Reshaping a minibinder against a deazaflavin-dependent oxidoreductase

The surface this binder covers combines a greasy helical patch near the target's N-terminus, a loop rich in glycine and alanine, and a scattering of charged side chains. It belongs to a deazaflavin-dependent oxidoreductase of the nitroreductase family.

The target sequence: MSKVDVDQTVRDLEAGKTPAWITEHLRKYRETGGAEGHLFDSSVGGGVGLVTSLLLTTVGRKSGEKRTSPLFYGTAGDAYVVIGSKGGAATQPAWYWNLLANPTVEVQVAREQFTARARVATGKEREQLWEQMVRVYPPYRDYQRKTKREIPVVVLEKESALT

The starting binder, with 87 residues and three helices: GVSEKEAEVLDKVAMKLADKNDDIIEELLEKKGTPAAFQYFKEQAEKHLDDQKKEFEKLSGKKFTKEHLEAFRPTVALVFARQYLLS

Backbone model:
């Protein structure tokens, strides 16, 4: 995150607002069908170069309200792969718990919007996809070192297009 | 300012505070939204500042100074955004 983004993030949060750069990313992604936002400069988190991102919408397991998260992704055949790293935190991101409770999620990848069935990869599949995602965004390996939890690898299998 | 290594330690201190308060932060995010959740986290950082100073000194081997305090405030905001708004 740039120096300007740091100062604005602090000001926005102190003012009781979601930081502008997050809300602009989501708005631009949706308005342009990913023409702005699908490729994200990963250097803000310590990555190298542009990384593809999607919008994942899950249903809050307690509230029933939808929450949308921008996430880096990779692919496995026709499926998409996302990582529940939460920056190396000891706790899982809320979207992980939400999709365990309700595995039918909404996904936008560039112009394509669809429902997907989420599943957590295990065993050799998890190991292979984890290494693929570390190649996409190397800081994931550092995040795993920061925590004792096994950072989940989630596979999003497309079910139906949204209109 | 503070060194890159000191900033990394401040980040770890803020992350540990967030982890300790995770259930309440997530509940507030879901039920009341970002302002309430961040205000709660900020209040925990301020209320327990002495614990954060001790943790910094333990992890860094250095004394916690006014410069570290000034860097810690924006670090709290950035950790919140990273862990709860981008995760």
């Amino acid at each position: 995150m740039s120096k300007v983004d740091v100062d604005q993030t602090v000001r926005d949060l102190e003012a009781g607002k979601t930081p502008a750069w997050i809300t602009e990313h989501l708005r631009k992604y949706r308005e342009t069908g990913g023409a702005e936002g699908h490729l994200f400069d990963s250097s803000v988190g310590g990555g190298v170069g542009l990384v593809t991102s999607l919008l994942l919408t899950t249903v809050g397991r307690k509230s029933g309200e939808k929450r949308t998260s921008p996430l880096f992704y990779g692919t496995a055949g026709d499926a998409y792969v996302v990582i529940g790293s939460k920056g190396g935190a000891a706790t899982q991101p809320a979207w992980y718990w939400n999709l365990l409770a309700n595995p039918t999620v909404e996904v936008q990848v560039a112009r394509e919007q669809f429902t997907a069935r989420a599943r957590v990869a295990t065993g050799k599949e998890r190991e292979q996809l984890w290494e693929q995602m570390v190649r996409v965004y190397p800081p994931y390996r550092d995040y795993q070192r920061k925590t004792k939890r096994e950072i989940p690898v989630v596979v999003l299998e497309k079910e139906s297009a949204l209109t | 300012g503070v060194s890159e290594k000191e900033a990394e330690v401040l980040d770890k201190v803020a992350m540990k505070l967030a982890d300790k308060n995770d259930d309440i932060i997530e509940e507030l995010l879901e039920k009341k939204g970002t302002p309430a959740a961040f205000q709660y986290f900020k209040e925990q950082a301020e209320k327990h500042l002495d614990d954060q100073k001790k943790e910094f000194e333990k992890l860094s081997g250095k004394k916690f100074t006014k410069e570290h305090l000034e860097a810690f405030r924006p670090t709290v905001a950035l950790v919140f955004a990273r862990q709860y708004l981008l995760s």

All structures and outcomes here are computed, and none is confirmed by experiment. Each round makes one or two swaps in the incumbent, the best design so far, and only improvements carry forward.

Problem: Is the D19F variant at least as good as the starting design?

Solution: No, it is predicted to fall far short. Asp19, on binder helix 1, hydrogen-bonds to the backbone of target Ala90. Phenylalanine rests against the neighboring loop residues and Lys146 of the target, but its ring cannot make that bond, which probably contributes to the loss.

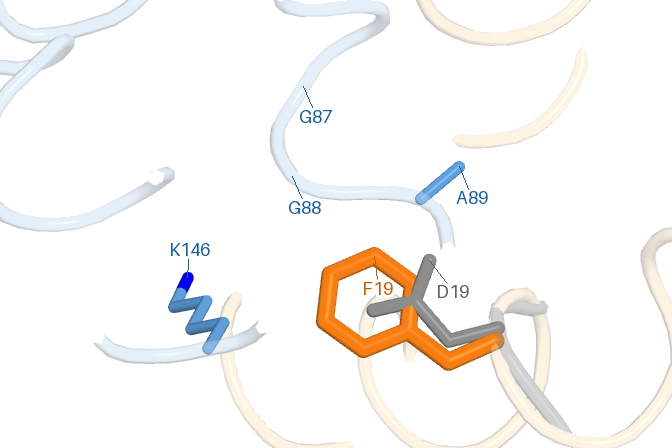
D19F beside target Gly87, Gly88, Ala89 and Lys146, with the old side chain gray, the new one orange and target residues blue. Here and below, any dashes link polar atoms that lie close in one sampled model; only those that persist from model to model count as bonds in the text.

Problem: With F38V, would the complex be more or less stable?

Solution: More stable, by prediction, and this becomes the incumbent. Both side chains reach from helix 2 to target Leu13. Elsewhere, binder Arg82 gains a hydrogen bond to the backbone of target Gly87 and a contact with Tyr143, so the benefit may be indirect.

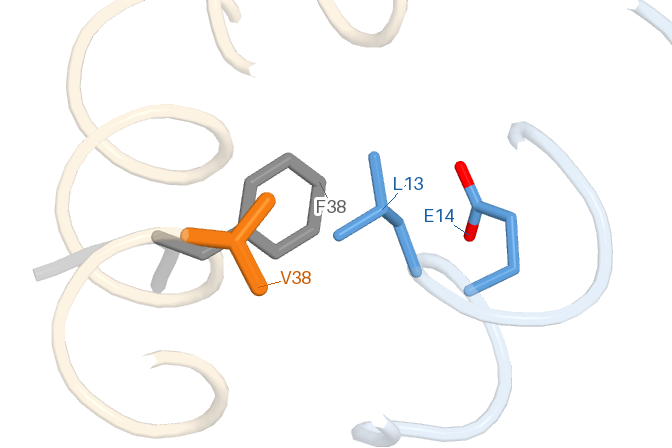
F38V with target Leu13 and Glu14.

Problem: How do V38S and F80P together affect affinity?

Solution: Predicted affinity drops sharply. In the incumbent, both positions lean on target Leu13, but the variant cannot be placed reliably, so its contacts are unknown. Serine may weaken the greasy contact, proline may disrupt helix 3, or both.

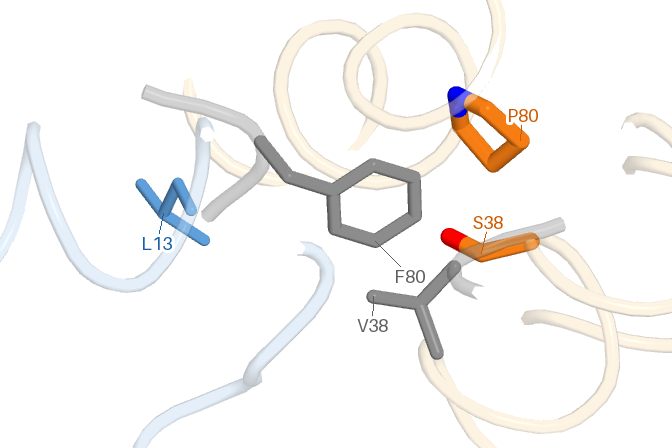
V38S and F80P with target Leu13.

Problem: Would S87P be worth keeping?

Solution: Yes, modelled binding improves, and the swap joins the incumbent. Serine at the binder's C-terminus only grazes target Pro70, Leu71 and Phe72. Proline settles against Phe40, Leu71 and Phe72, suggesting that its compact, nonpolar ring suits this hydrophobic spot.

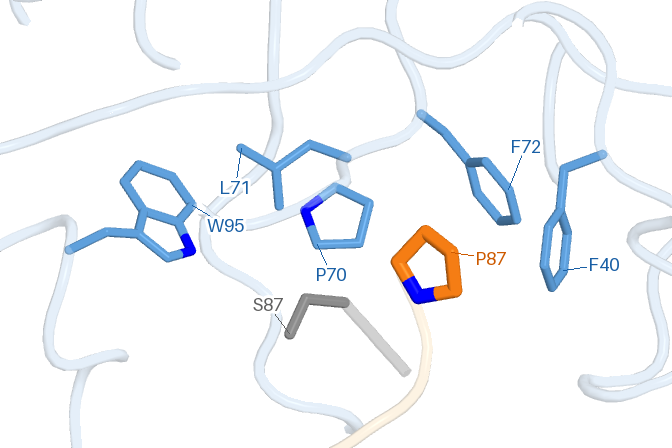
S87P with target Phe40, Pro70, Leu71 and Phe72.

Problem: Is binding diminished in the Q83L variant?

Solution: No, it is predicted to be about the same, so Gln83 stays. From helix 3, glutamine touches target Lys86 and Ala89, while leucine touches Gly87 and Ala89. That looks like an even trade between uncharged side chains.

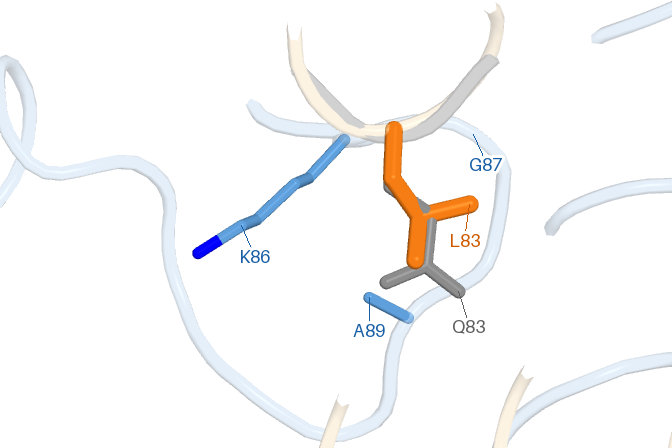
Q83L with target Lys86, Gly87 and Ala89.

Problem: Does the L78F variant hold onto the target as well as before?

Solution: Yes, about as well in the prediction, and Leu78 remains. This helix 3 leucine meets target Val6 and Val10, whereas phenylalanine meets only Val6. Extra bulk seems to buy nothing.

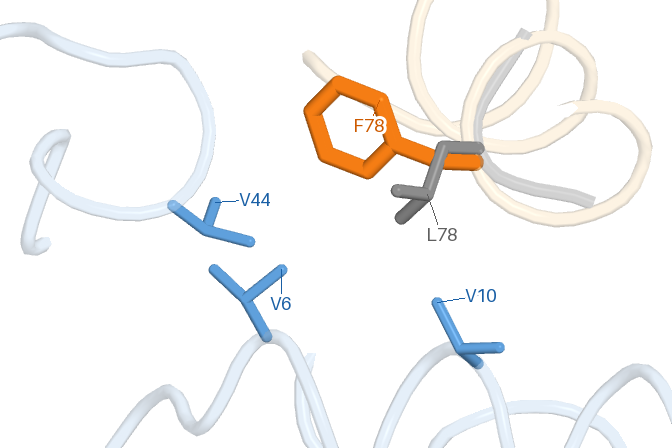
L78F with target Val6, Val10 and Val44.

Problem: Does K42Y clear the bar set by the incumbent?

Solution: It roughly matches the incumbent's computed binding, without replacing it. Lys42 on binder helix 2 lies against target Glu14 and hydrogen-bonds to its backbone. Tyrosine keeps the contact without the bond, which therefore appears dispensable.

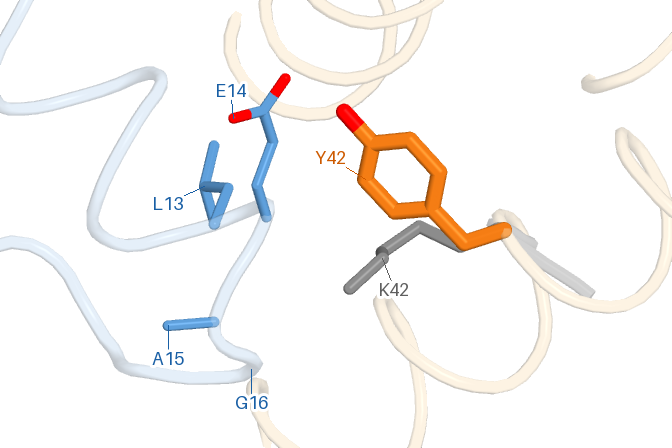
K42Y with target Leu13, Glu14, Ala15 and Gly16.

Problem: Would A81V plus Q83K make the complex more or less stable?

Solution: Much less stable, as modelled. On binder helix 3, Ala81 only brushes target Thr9 and Leu13, while valine reaches Trp21. Lysine keeps glutamine's contacts but brings a positive charge close to target Lys86. Repulsion is plausible, though crowding by the valine could also contribute.

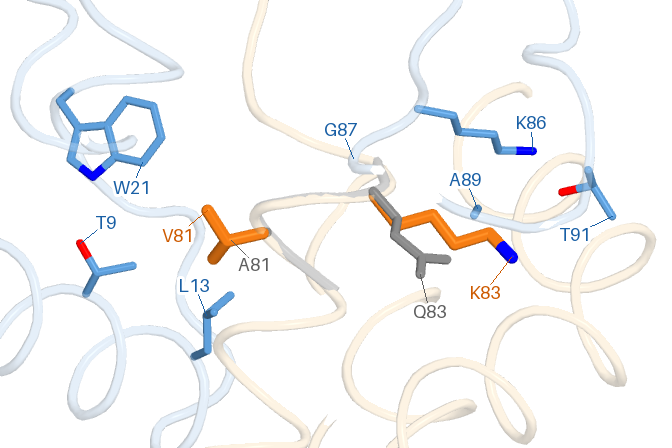
A81V and Q83K with target Thr9, Leu13, Trp21, Lys86 and Ala89.

Problem: What does P35E do to affinity?

Solution: It has no discernible predicted effect, and Pro35 stays. This helix 2 proline sits against target Gly16. Glutamate instead uses its backbone to hydrogen-bond with target Thr18, while binder Lys42 loses its bond to target Glu14, so gains and losses may cancel.

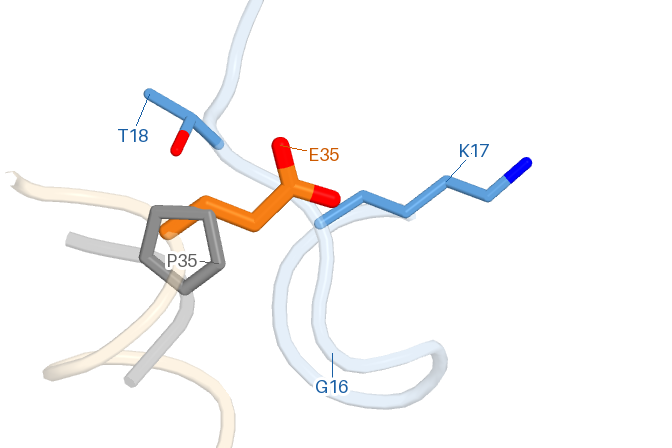
P35E with target Gly16, Lys17 and Thr18.

Problem: Would E26D with P35L be worth adopting?

Solution: Not especially, as computed binding barely changes. Glu26 on binder helix 1 forms salt bridges with target Arg67 and Lys86, and the shorter aspartate keeps only the first. Binder Leu35 touches target Lys17 as well as Gly16. The swaps could be individually neutral or offset each other, and neither is kept.

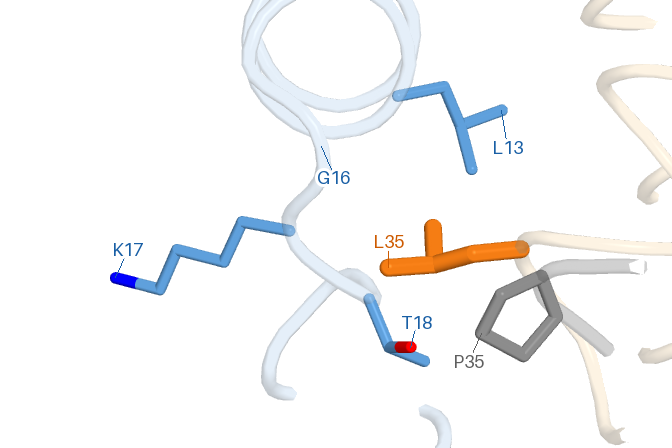
P35L with target Gly16, Lys17 and Thr18.

Problem: Does P35D diminish binding?

Solution: No, predicted binding is about level, and the incumbent stands. Aspartate exchanges proline's contact with target Gly16 for hydrogen bonding to Thr18. Such bonds may do little more than replace those with water.

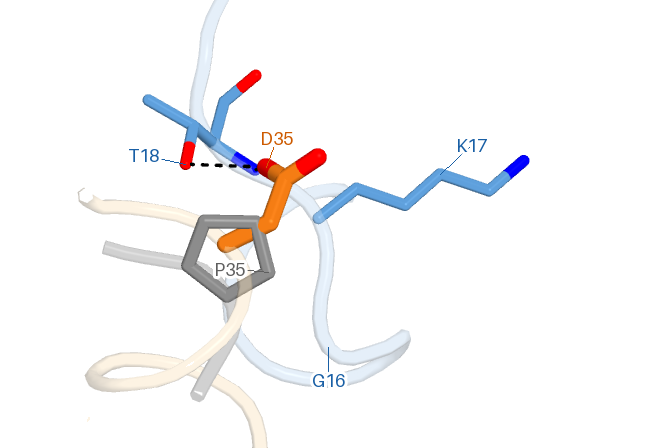
P35D with target Gly16, Lys17 and Thr18.

Problem: With M15F, does the binder hold on as well as before?

Solution: No, it is expected to hold on far less well. Met15 on binder helix 1 fits against target Gly88 and Lys146. Phenylalanine keeps Lys146 but shifts onto Gly87 and Ala89, and binder Arg82 loses its hydrogen bond to target Gly87 and its contact with Lys146. The rigid ring may intrude where flexible methionine leaves room.

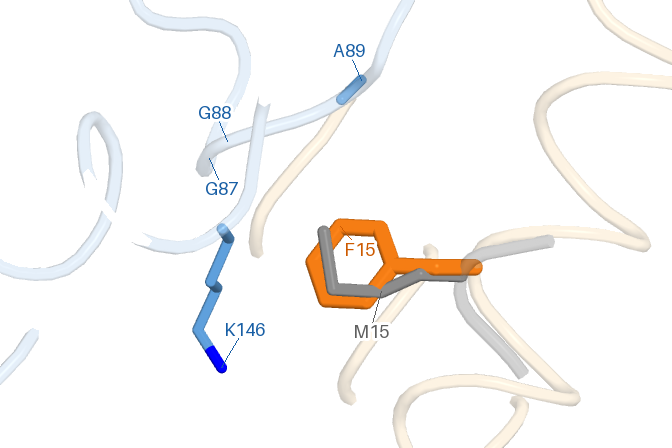
M15F with target Gly87, Gly88, Ala89 and Lys146.

Problem: Is the P87W variant at least as good as the incumbent?

Solution: No, its modelled binding falls short. Tryptophan keeps the terminal proline's partners, adds target His25 and Pro70, and bonds through its backbone to Tyr140. Binder Leu86 loses touch with target Gly45, but the contacts do not readily explain the decline.

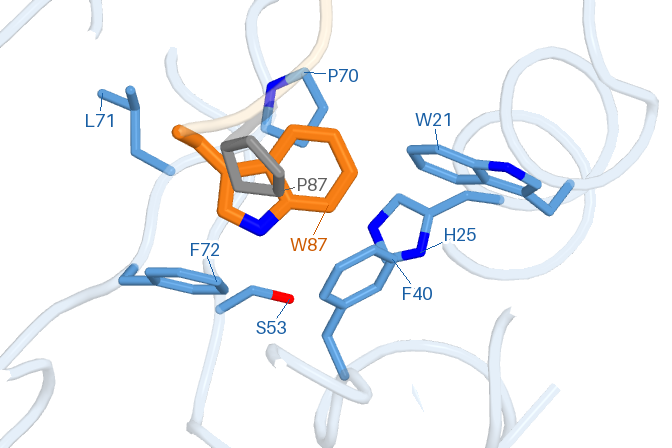
P87W with target His25, Phe40, Pro70, Leu71 and Phe72.

Problem: If D19L and L86V went in, would the complex be more or less stable?

Solution: Far less stable, by prediction. Binder Leu19 loses aspartate's bond to target Ala90 and finds no lasting partner. In the binder's tail, Val86 touches target Phe72 in place of leucine's Trp21 and Gly45. The lost bond echoes D19F, although either swap could be responsible.

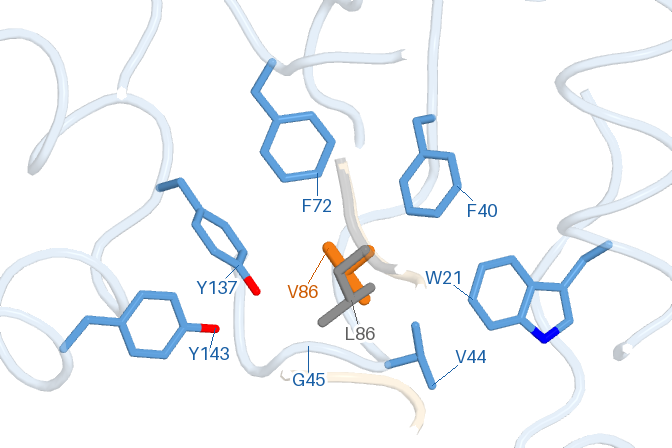
L86V with target Trp21, Val44, Gly45 and Phe72.

Problem: How does L78Q affect affinity?

Solution: Predicted affinity hardly moves, so leucine stays. Glutamine keeps the contact with target Val10 and gives up Val6. Together with L78F, this suggests a forgiving position despite its greasy neighbors.

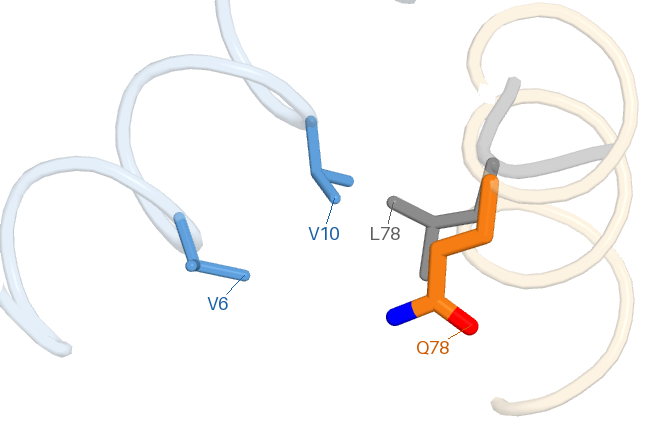
L78Q with target Val6 and Val10.

Problem: Would T34G be worth keeping?

Solution: Not especially, since expected binding barely changes, and Thr34 remains. This helix 2 threonine rests on target Thr18, which glycine only skims. The side chain apparently contributes little.

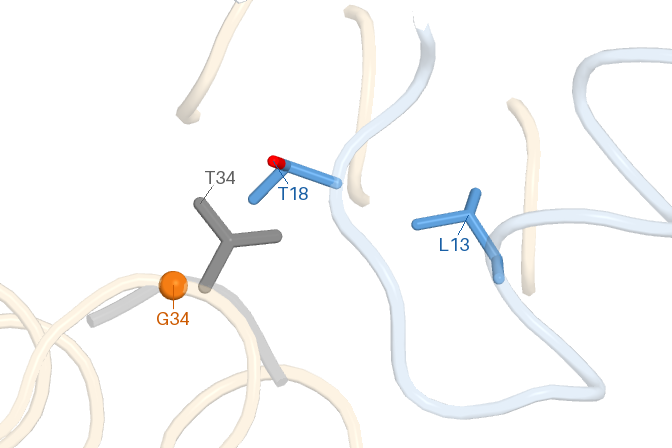
T34G with target Leu13 and Thr18.

Problem: Is binding diminished by I24E together with V38F?

Solution: No, it is predicted to be enhanced, and both swaps are kept. Position 24, on binder helix 1, has no consistent target contact before or after. The restored Phe38 touches target Glu14 as well as Leu13, while binder Leu85 gains target Trp21 and binder Pro87 gains target Pro70. Valine beat phenylalanine earlier, so context or Glu24 may matter, but this round does not separate the swaps.

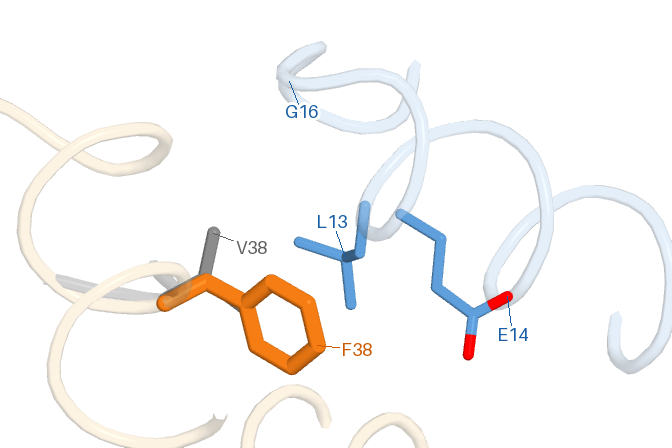
V38F with target Leu13, Glu14 and Gly16.

That variant is the best overall. It differs from the start only by I24E and S87P, yet is predicted to bind far better, with a confidently modelled interface.

The final sequence: GVSEKEAEVLDKVAMKLADKNDDEIEELLEKKGTPAAFQYFKEQAEKHLDDQKKEFEKLSGKKFTKEHLEAFRPTVALVFARQYLLP

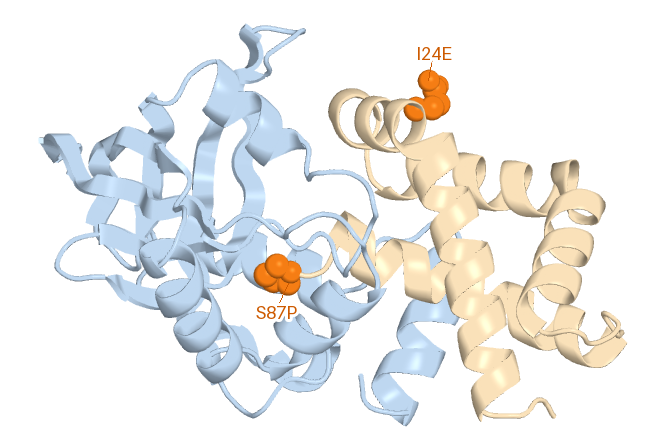
The final complex, with the target pale blue, the binder pale orange and side chains that differ from the start as orange spheres.

Along binder helix 1, the predictions favor flexible methionine at 15 and an aspartate at 19 that bonds to the backbone of target Ala90. Acidic residues at 22, 26 and 30 face target Lys86 and Arg67, though none is tested alone. Hydrophobic residues at 38 and 80 cover target Leu13, while binder Arg82 and an uncharged residue at 83 meet the target's glycine and alanine loop. At the tail, the favored design sets Leu85 and Leu86 against target Trp21, and a compact proline at 87 against target Phe40, Leu71 and Phe72.

Binder positions 34, 35, 42 and 78 tolerate the swaps tried without benefiting. The predictions disfavor phenylalanine at 15 or 19 and tryptophan in place of the terminal proline. Leucine at 19, serine at 38, proline at 80, valine at 81 or 86 and lysine at 83 also deserve caution, though each is seen only in a losing pair.